Q: The target is a DALR anticodon-binding domain-containing protein from Oenococcus oeni: TGVTFVDEEACPIVSRLSAYPEMIKRAWQLREPSIVAKYLLSLARDFNSYYAHTKILVNNEKMQSRLSLVQGVCSVLKSGLNLLGVSAPNQM

The starting nanobody, numbered sequentially rather than by an antibody scheme, is: QVQLQESGGGLVQPGGSLRLSCAASGDIRSIFRVGWYRQSPGKQRELVATINILDMAYHVYSVKGRFTISRENAKNAWYLQMNSLKPEDTGVYYCHAELFDGEESWGQGTQVTVSS

Structure prediction before any mutation:
């Protein structure tokens, strides 16, 4: 949904996460699995920057939103890496 | 490939308003997020605002409440409405598109000058 996050620093990550399904659709339409890999790298970089500057476990009104963000990032990274493993041949 | 064309810059007095426009052409379905950056004299290019294909917008703190990004999907365009302009807002404004594969496309820039 179009839920507005109170944590302003998370907004760029939420923006990228929300586009994951369309990214997958585009990657398959173009037969370009590198699109998935590049997206995941960009997401990981965005998250690392956020993690370095944000106290996720600080007990305040934003903690549950931040934990949900982390769960979403982890879920997308796992899903995308699994797709890349399925798409890549296991040859030498 | 995506090509971007800005318009709407100019000279304005403090407290005035401008509306920047960016039109996209080419492989527009590859765009996932668009936005505006600016570069003031002697400074690095900095983000101003973004909006993604689900209309989730983000504005940096220094412009929040004064600038509003929007997009018009039917015209493959996005806009930056700039109100309550200050001399500190002076700079070259660039429209920007980020593609799903992580590639970026930039406009040529449009000058905004806020001076009495």
């Amino acid at each position: 949904t179009g839920v507005t996050f109170v944590d302003e620093e998370a907004c760029p990550i939420v923006s990228r996460l929300s586009a994951y399904p369309e990214m997958i659709k585009r990657a398959w339409q173009l037969r370009e699995p590198s699109i998935v890999a590049k997206y995941l790298l960009s997401l990981a970089r965005d998250f690392n920057s956020y993690y370095a500057h944000t106290k996720i476990l600080v007990n305040n009104e934003k903690m549950q939103s931040r934990l949900s963000l982390v769960q979403g990032v982890c879920s997308v990274l796992k899903s995308g890496l699994n797709l890349l493993g399925v798409s890549a041949p296991n040859q030498m | 490939q995506v090509q971007l064309q800005e318009s709407g810059g100019g000279l304005v007095q403090p407290g005035g308003s401008l509306r920047l426009s960016c039109a996209a052409s080419g492989d527009i379905r590859s765009i996932f997020r668009v936005g505006w950056y600016r570069q003031s004299p002697g400074k690095q290019r900095e983000l101003v605002a973004t909006i993604n294909i689900l209309d989730m917008a983000y504005h940096v703190y220094s412009v929040k409440g004064r600038f509003t990004i929007s997009r018009e999907n039917a015209k493959n365009a996005w806009y930056l409405q700039m109100n309550s302009l200050k001399p500190e807002d002076t700079g070259v404004y660039y429209c920007h598109a980020e593609l799903f594969d992580g590639e970026e496309s930039w406009g040529q820039g449009t000058q905004v000058t806020v001076s009495s």

A: Every structure and every effect on binding here is a computer prediction, not a measurement.

Q: What do F32R and R33G do to the nanobody?

A: They are predicted to impair binding severely. In the binder's CDR1, Phe32 rests against target Ser15, Arg16 and Ala19, while Arg33 hydrogen-bonds to target Ser15 and the Pro12 backbone. The candidate has no reliable placement. A new positive charge beside target Arg16 could be responsible, as could the missing side chain at 33.

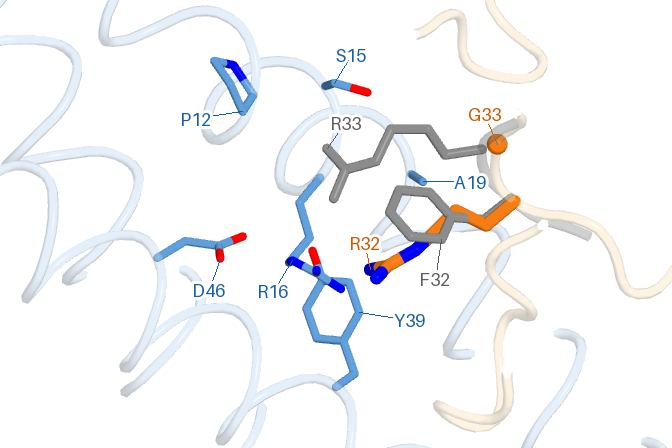
F32R and R33G laid onto the earlier pose near target Pro12, Ser15, Arg16 and Ala19, with old side chains gray, new ones orange and target residues blue. Dashes in these pictures mark polar contacts in a single prediction; some don't hold up in repeat predictions, and the text doesn't count them.

Q: What about R29E, S30E and E98W?

A: Predicted affinity falls steeply, and the pose becomes uncertain. Binder Glu98 forms a salt bridge with target Arg16, which tryptophan cannot replace. That is a plausible cost, though the two new acids may matter too: binder Arg29 has a backbone hydrogen bond to target Arg26, while binder Ser30 has no steady partner.

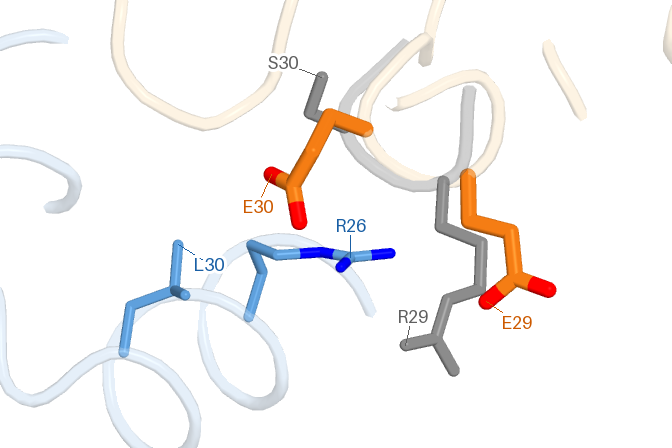
R29E and S30E laid onto the earlier pose, with target Arg26 and Leu30.

Q: And Y58N with E98L?

A: This pair is predicted to impair binding greatly, leaving no dependable pose. Leucine cannot bridge to target Arg16 either, and asparagine lacks the ring that binder Tyr58 lays against target Cys11 and Pro12.

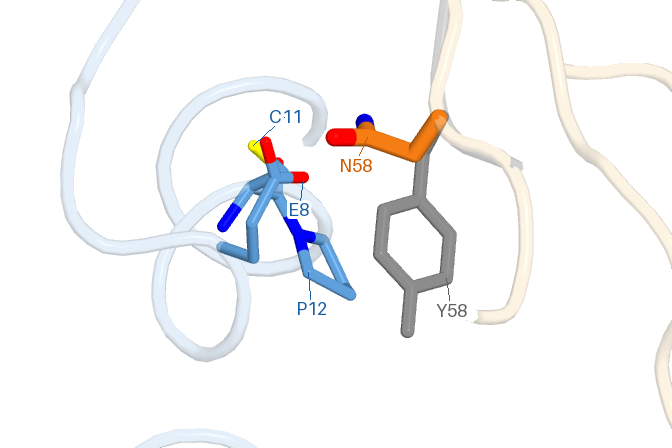
Y58N laid onto the earlier pose, with target Glu8, Cys11 and Pro12.

Q: How does the candidate with R33K, I53Y and F100L fare?

A: Predicted affinity falls. Originally, binder Ile53 touches target Glu22, and binder Phe100 covers target Glu22 and Met23. Both surfaces change shape, and lysine may not reproduce the hydrogen bonds of binder Arg33. The new pose is too uncertain to separate these effects.

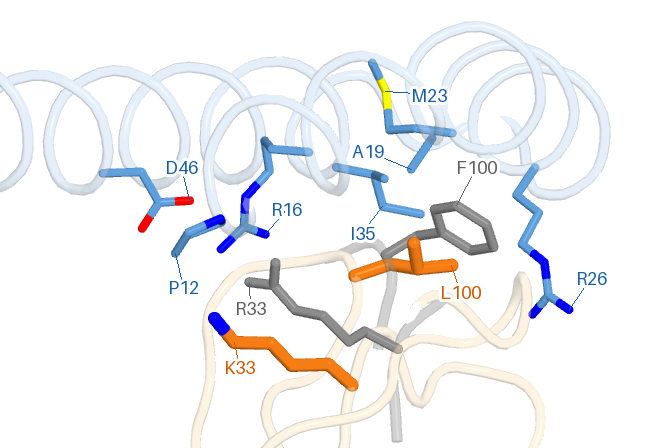
F100L and R33K, with target Pro12, Arg16, Met23 and Ile35.

Q: What happens with D27R, R29E and N52L?

A: Predicted affinity drops sharply, with no settled placement. Binder Asp27 has no regular contact, and Arg29 bonds through its backbone. Binder Asn52, however, hydrogen-bonds to target Ser15 and Ser18. Leucine is similar in size but has no polar side-chain atoms, making it a likely suspect.

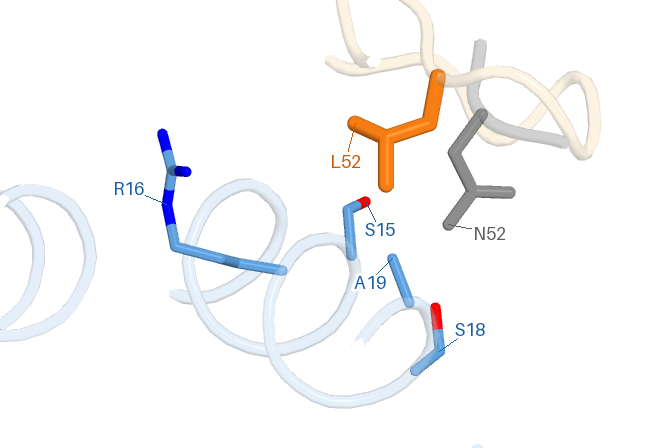
N52L, with target Ser15, Arg16, Ser18 and Ala19.

Q: And S30D with Y58R?

A: They are predicted to impair binding heavily, so the start remains the best design so far. No trustworthy pose emerges. Charged arginine may be a poor substitute for a ring over target Cys11 and Pro12, although the acid at binder position 30 could contribute.

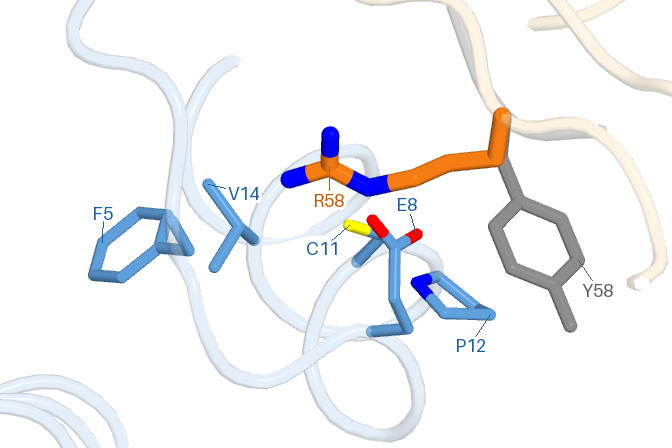
Y58R laid onto the earlier pose, with target Cys11, Pro12 and Val14.

Q: What do M56L and Y58F do?

A: Predicted affinity rises, and both swaps carry forward. In CDR2, Leu56 keeps methionine's contact with target Val14. Binder Phe58 lies against target Cys11 and Val14, where tyrosine meets Cys11 and Pro12. Binder Tyr61 also gains a backbone hydrogen bond to target Glu8. The pair may fit this nonpolar patch more snugly.

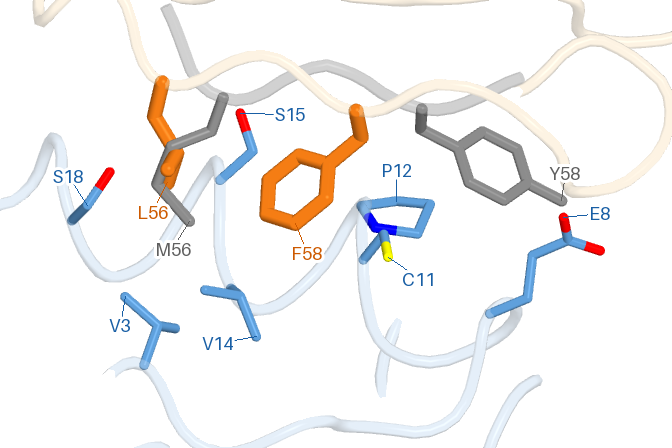
Y58F and M56L, with target Glu8, Cys11, Pro12 and Val14.

Q: On that design, what about R29S, L54I and D101R?

A: They are predicted to improve binding greatly, and all are kept. Binder Asp101 leans on target Lys38, whereas its replacement, Arg101, forms a salt bridge with target Glu32. Binder Ser29 retains the backbone bond to target Arg26 without holding a positive charge beside it, and binder Ile54 still touches target Ser18.

Elsewhere, binder Phe32 trades target Ser15 for Tyr39, binder Ile53 reaches target Ala19, and binder Tyr61 bonds to the backbone of target Val6. Better charge matching is a reasonable explanation, but no swap is isolated.

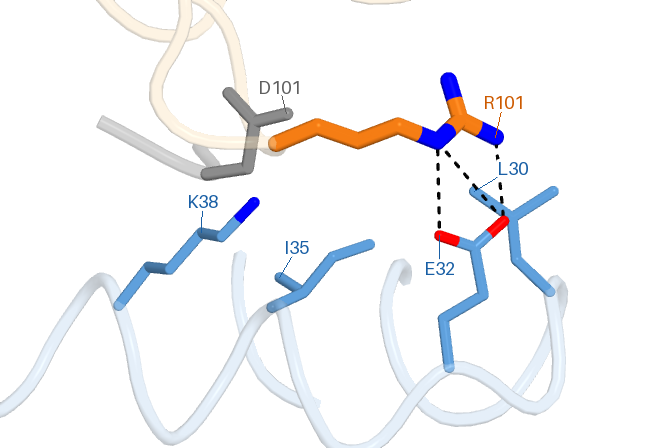
D101R, with target Leu30, Glu32, Ile35 and Lys38.

Q: What comes of adding L56H, L99G and G102Q?

A: Predicted affinity rises, making this the best design so far. Binder Leu56 only grazes the target at this stage, while His56 hydrogen-bonds to target Ser18. Binder Gln102 lies along target Lys38, which glycine hardly reaches, and hydrogen-bonds to target Ser42. These polar contacts may outweigh binder Ile53 losing target Ala19. Binder position 99 has no steady contact before or after.

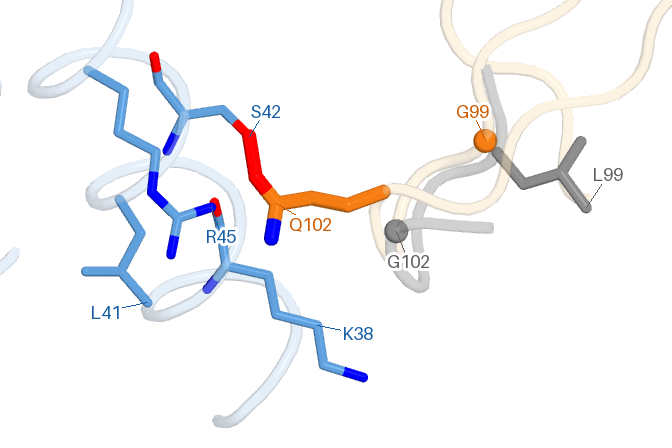
G102Q and L99G, with target Lys38, Leu41, Ser42 and Arg45.

Q: How about S29L, F58L and F100Y?

A: Predicted affinity is essentially unchanged, and the swaps are not kept. Binder Leu29 preserves the backbone bond to target Arg26, and binder Leu58 covers target Cys11, Val14 and Ser15 as phenylalanine does. Binder Tyr100 holds target Arg26 and Ile35 but loses Met23. Binder Leu47 gains contact with target Pro12, while binder Asn52 loses a bond to target Ser15, so small changes may cancel.

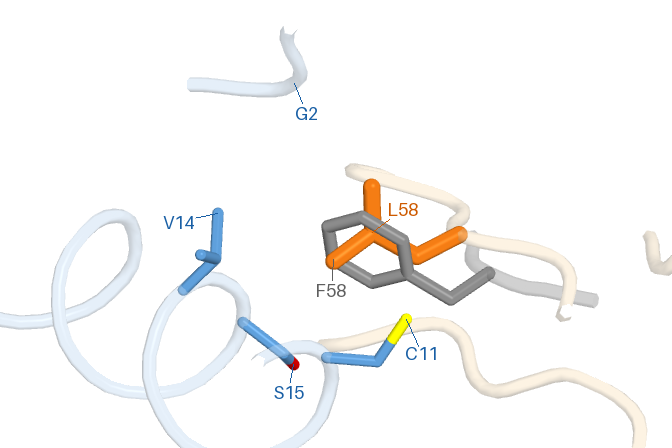
F58L, with target Cys11, Val14 and Ser15.

Q: And F32I, I54F and F100H?

A: This candidate is predicted to impair binding severely and cannot be placed reliably. In the best design so far, binder Phe32 sits against target Arg16, Ala19 and Tyr39, and binder Phe100 against target Met23, Arg26 and Ile35. Smaller or more polar replacements may fill those sites poorly, while a ring at 54 might crowd target Ser18 and Glu22.

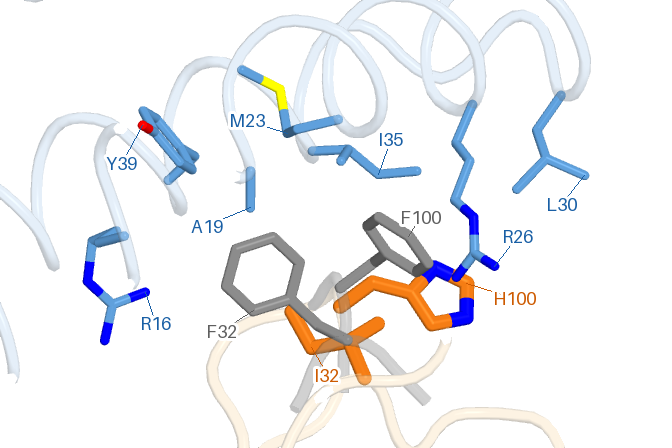
F100H and F32I, with target Arg16, Ala19, Met23, Ile35 and Tyr39.

Q: What about F32G, F58R and F100L?

A: Predicted affinity falls a long way, and the pose is unresolved. The binder gives up a phenylalanine in each CDR, probably stripping much of its nonpolar cover from target Val14, Ala19, Met23 and their neighbours.

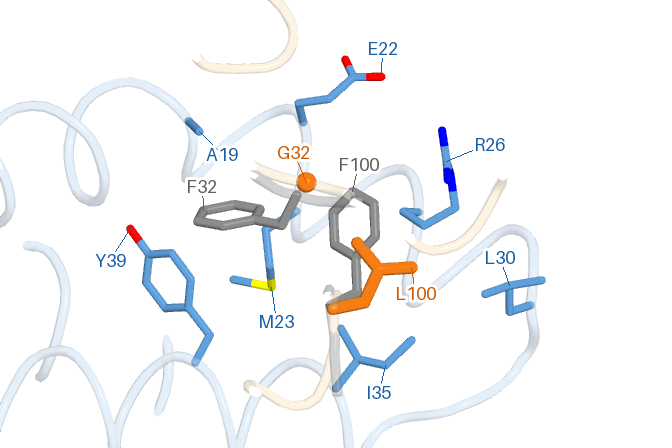
F100L and F32G laid onto the earlier pose, with target Ala19, Met23, Ile35 and Tyr39.

Q: What do F32P and R101L do?

A: They are predicted to impair binding greatly, with no convincing placement. Leucine cannot make the salt bridge to target Glu32. Proline removes the ring beside target Tyr39 and may also distort CDR1.

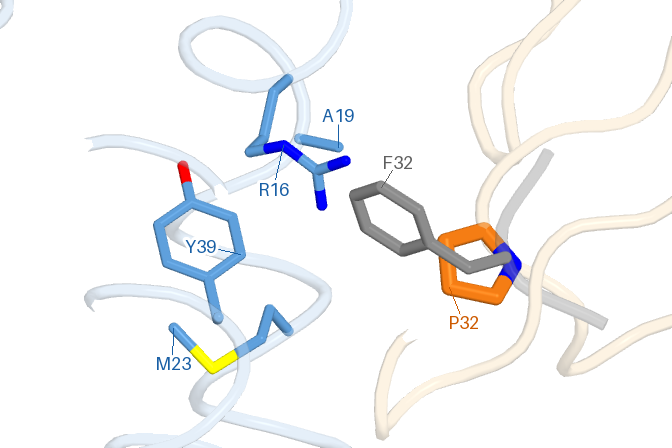
F32P laid onto the earlier pose, with target Arg16, Ala19, Met23 and Tyr39.

Q: How do F58L, F100N and Q102S fare?

A: Predicted affinity falls. Binder Leu58 keeps the same partners, and binder Ser102 hydrogen-bonds to target Ser42 and the Lys38 backbone. Binder Asn100 bonds to target Arg26 and touches Ile35, but loses Met23. The backbone bond to target Arg26 moves from binder Ser29 to Ile31, and binder Asn52 loses a bond to target Ser15. Since F58L also appears in the neutral candidate, reduced packing at 100 or 102 seems the likelier cause.

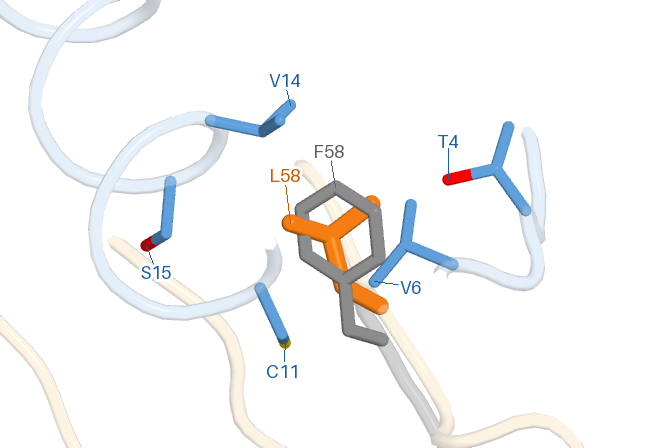
F58L, with target Val6, Cys11, Val14 and Ser15.

Q: And S29F with F100G?

A: Predicted affinity plunges, and no clear pose remains. Binder position 29 keeps its backbone bond with several different side chains, so suspicion falls more on glycine leaving target Met23, Arg26 and Ile35 uncovered. A bulky ring at 29 could still add to the cost.

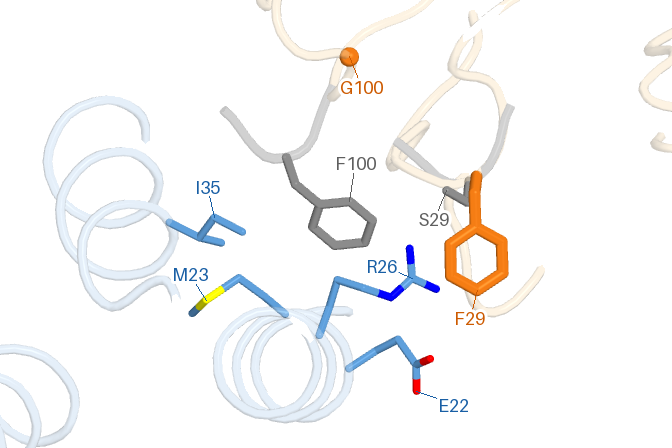
F100G and S29F laid onto the earlier pose, with target Met23, Arg26 and Ile35.

Q: What happens with S29Q, R33S and H56E?

A: They are predicted to impair binding heavily. Binder Gln29 and Glu56 maintain the bonds to target Arg26 and Ser18, respectively, but binder Ser33 loses arginine's bonds to target Pro12 and Ser15. This suggests that arginine's reach matters despite the like charge of target Arg16 nearby, though the new acid at 56 may also hurt.

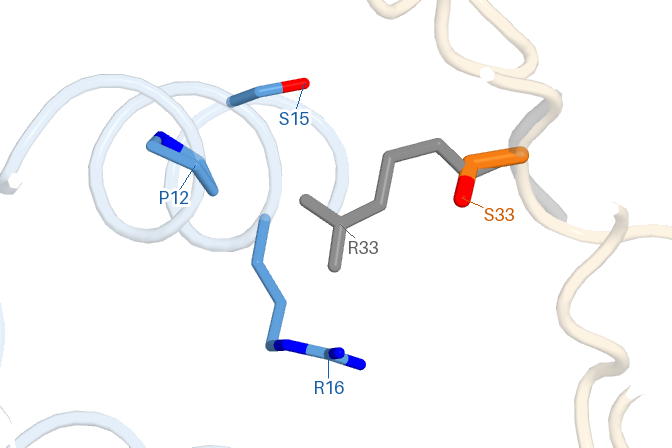
R33S, with target Pro12, Ser15 and Arg16.

Q: Which design comes out best overall?

A: The one carrying R29S, L54I, M56H (by way of leucine), Y58F, L99G, D101R and G102Q. Its predicted affinity is far above the start's, and its interface is modelled with confidence: QVQLQESGGGLVQPGGSLRLSCAASGDISSIFRVGWYRQSPGKQRELVATINIIDHAFHVYSVKGRFTISRENAKNAWYLQMNSLKPEDTGVYYCHAEGFRQEESWGQGTQVTVSS

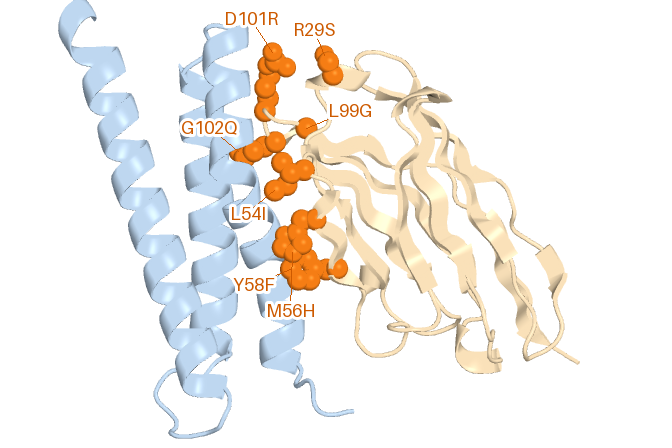
The whole final complex, with the target pale blue, the binder pale orange and side chains that differ from the start as orange spheres.

Q: What does this target want from a binder?

A: The predictions favor broad nonpolar side chains against its helices: binder Phe32 over target Arg16, Ala19 and Tyr39, phenylalanine or tyrosine at 100 by target Arg26 and Ile35, and phenylalanine or leucine at 58 over target Cys11 and Val14.

They also favor hydrogen bonds from binder Arg33, Asn52, His56 and Gln102 to the target's serines, and matched charges, with binder Glu98 facing target Arg16 and binder Arg101 facing target Glu32. Binder position 29 works through its backbone, and a neutral side chain appears to suit it.

They disfavor shrinking the rings at 32 and 100, putting arginine or asparagine at 58, shortening Arg33, and replacing Asn52 or either salt-bridge residue with a nonpolar one. Because every candidate combines swaps, these preferences for single positions remain inferences.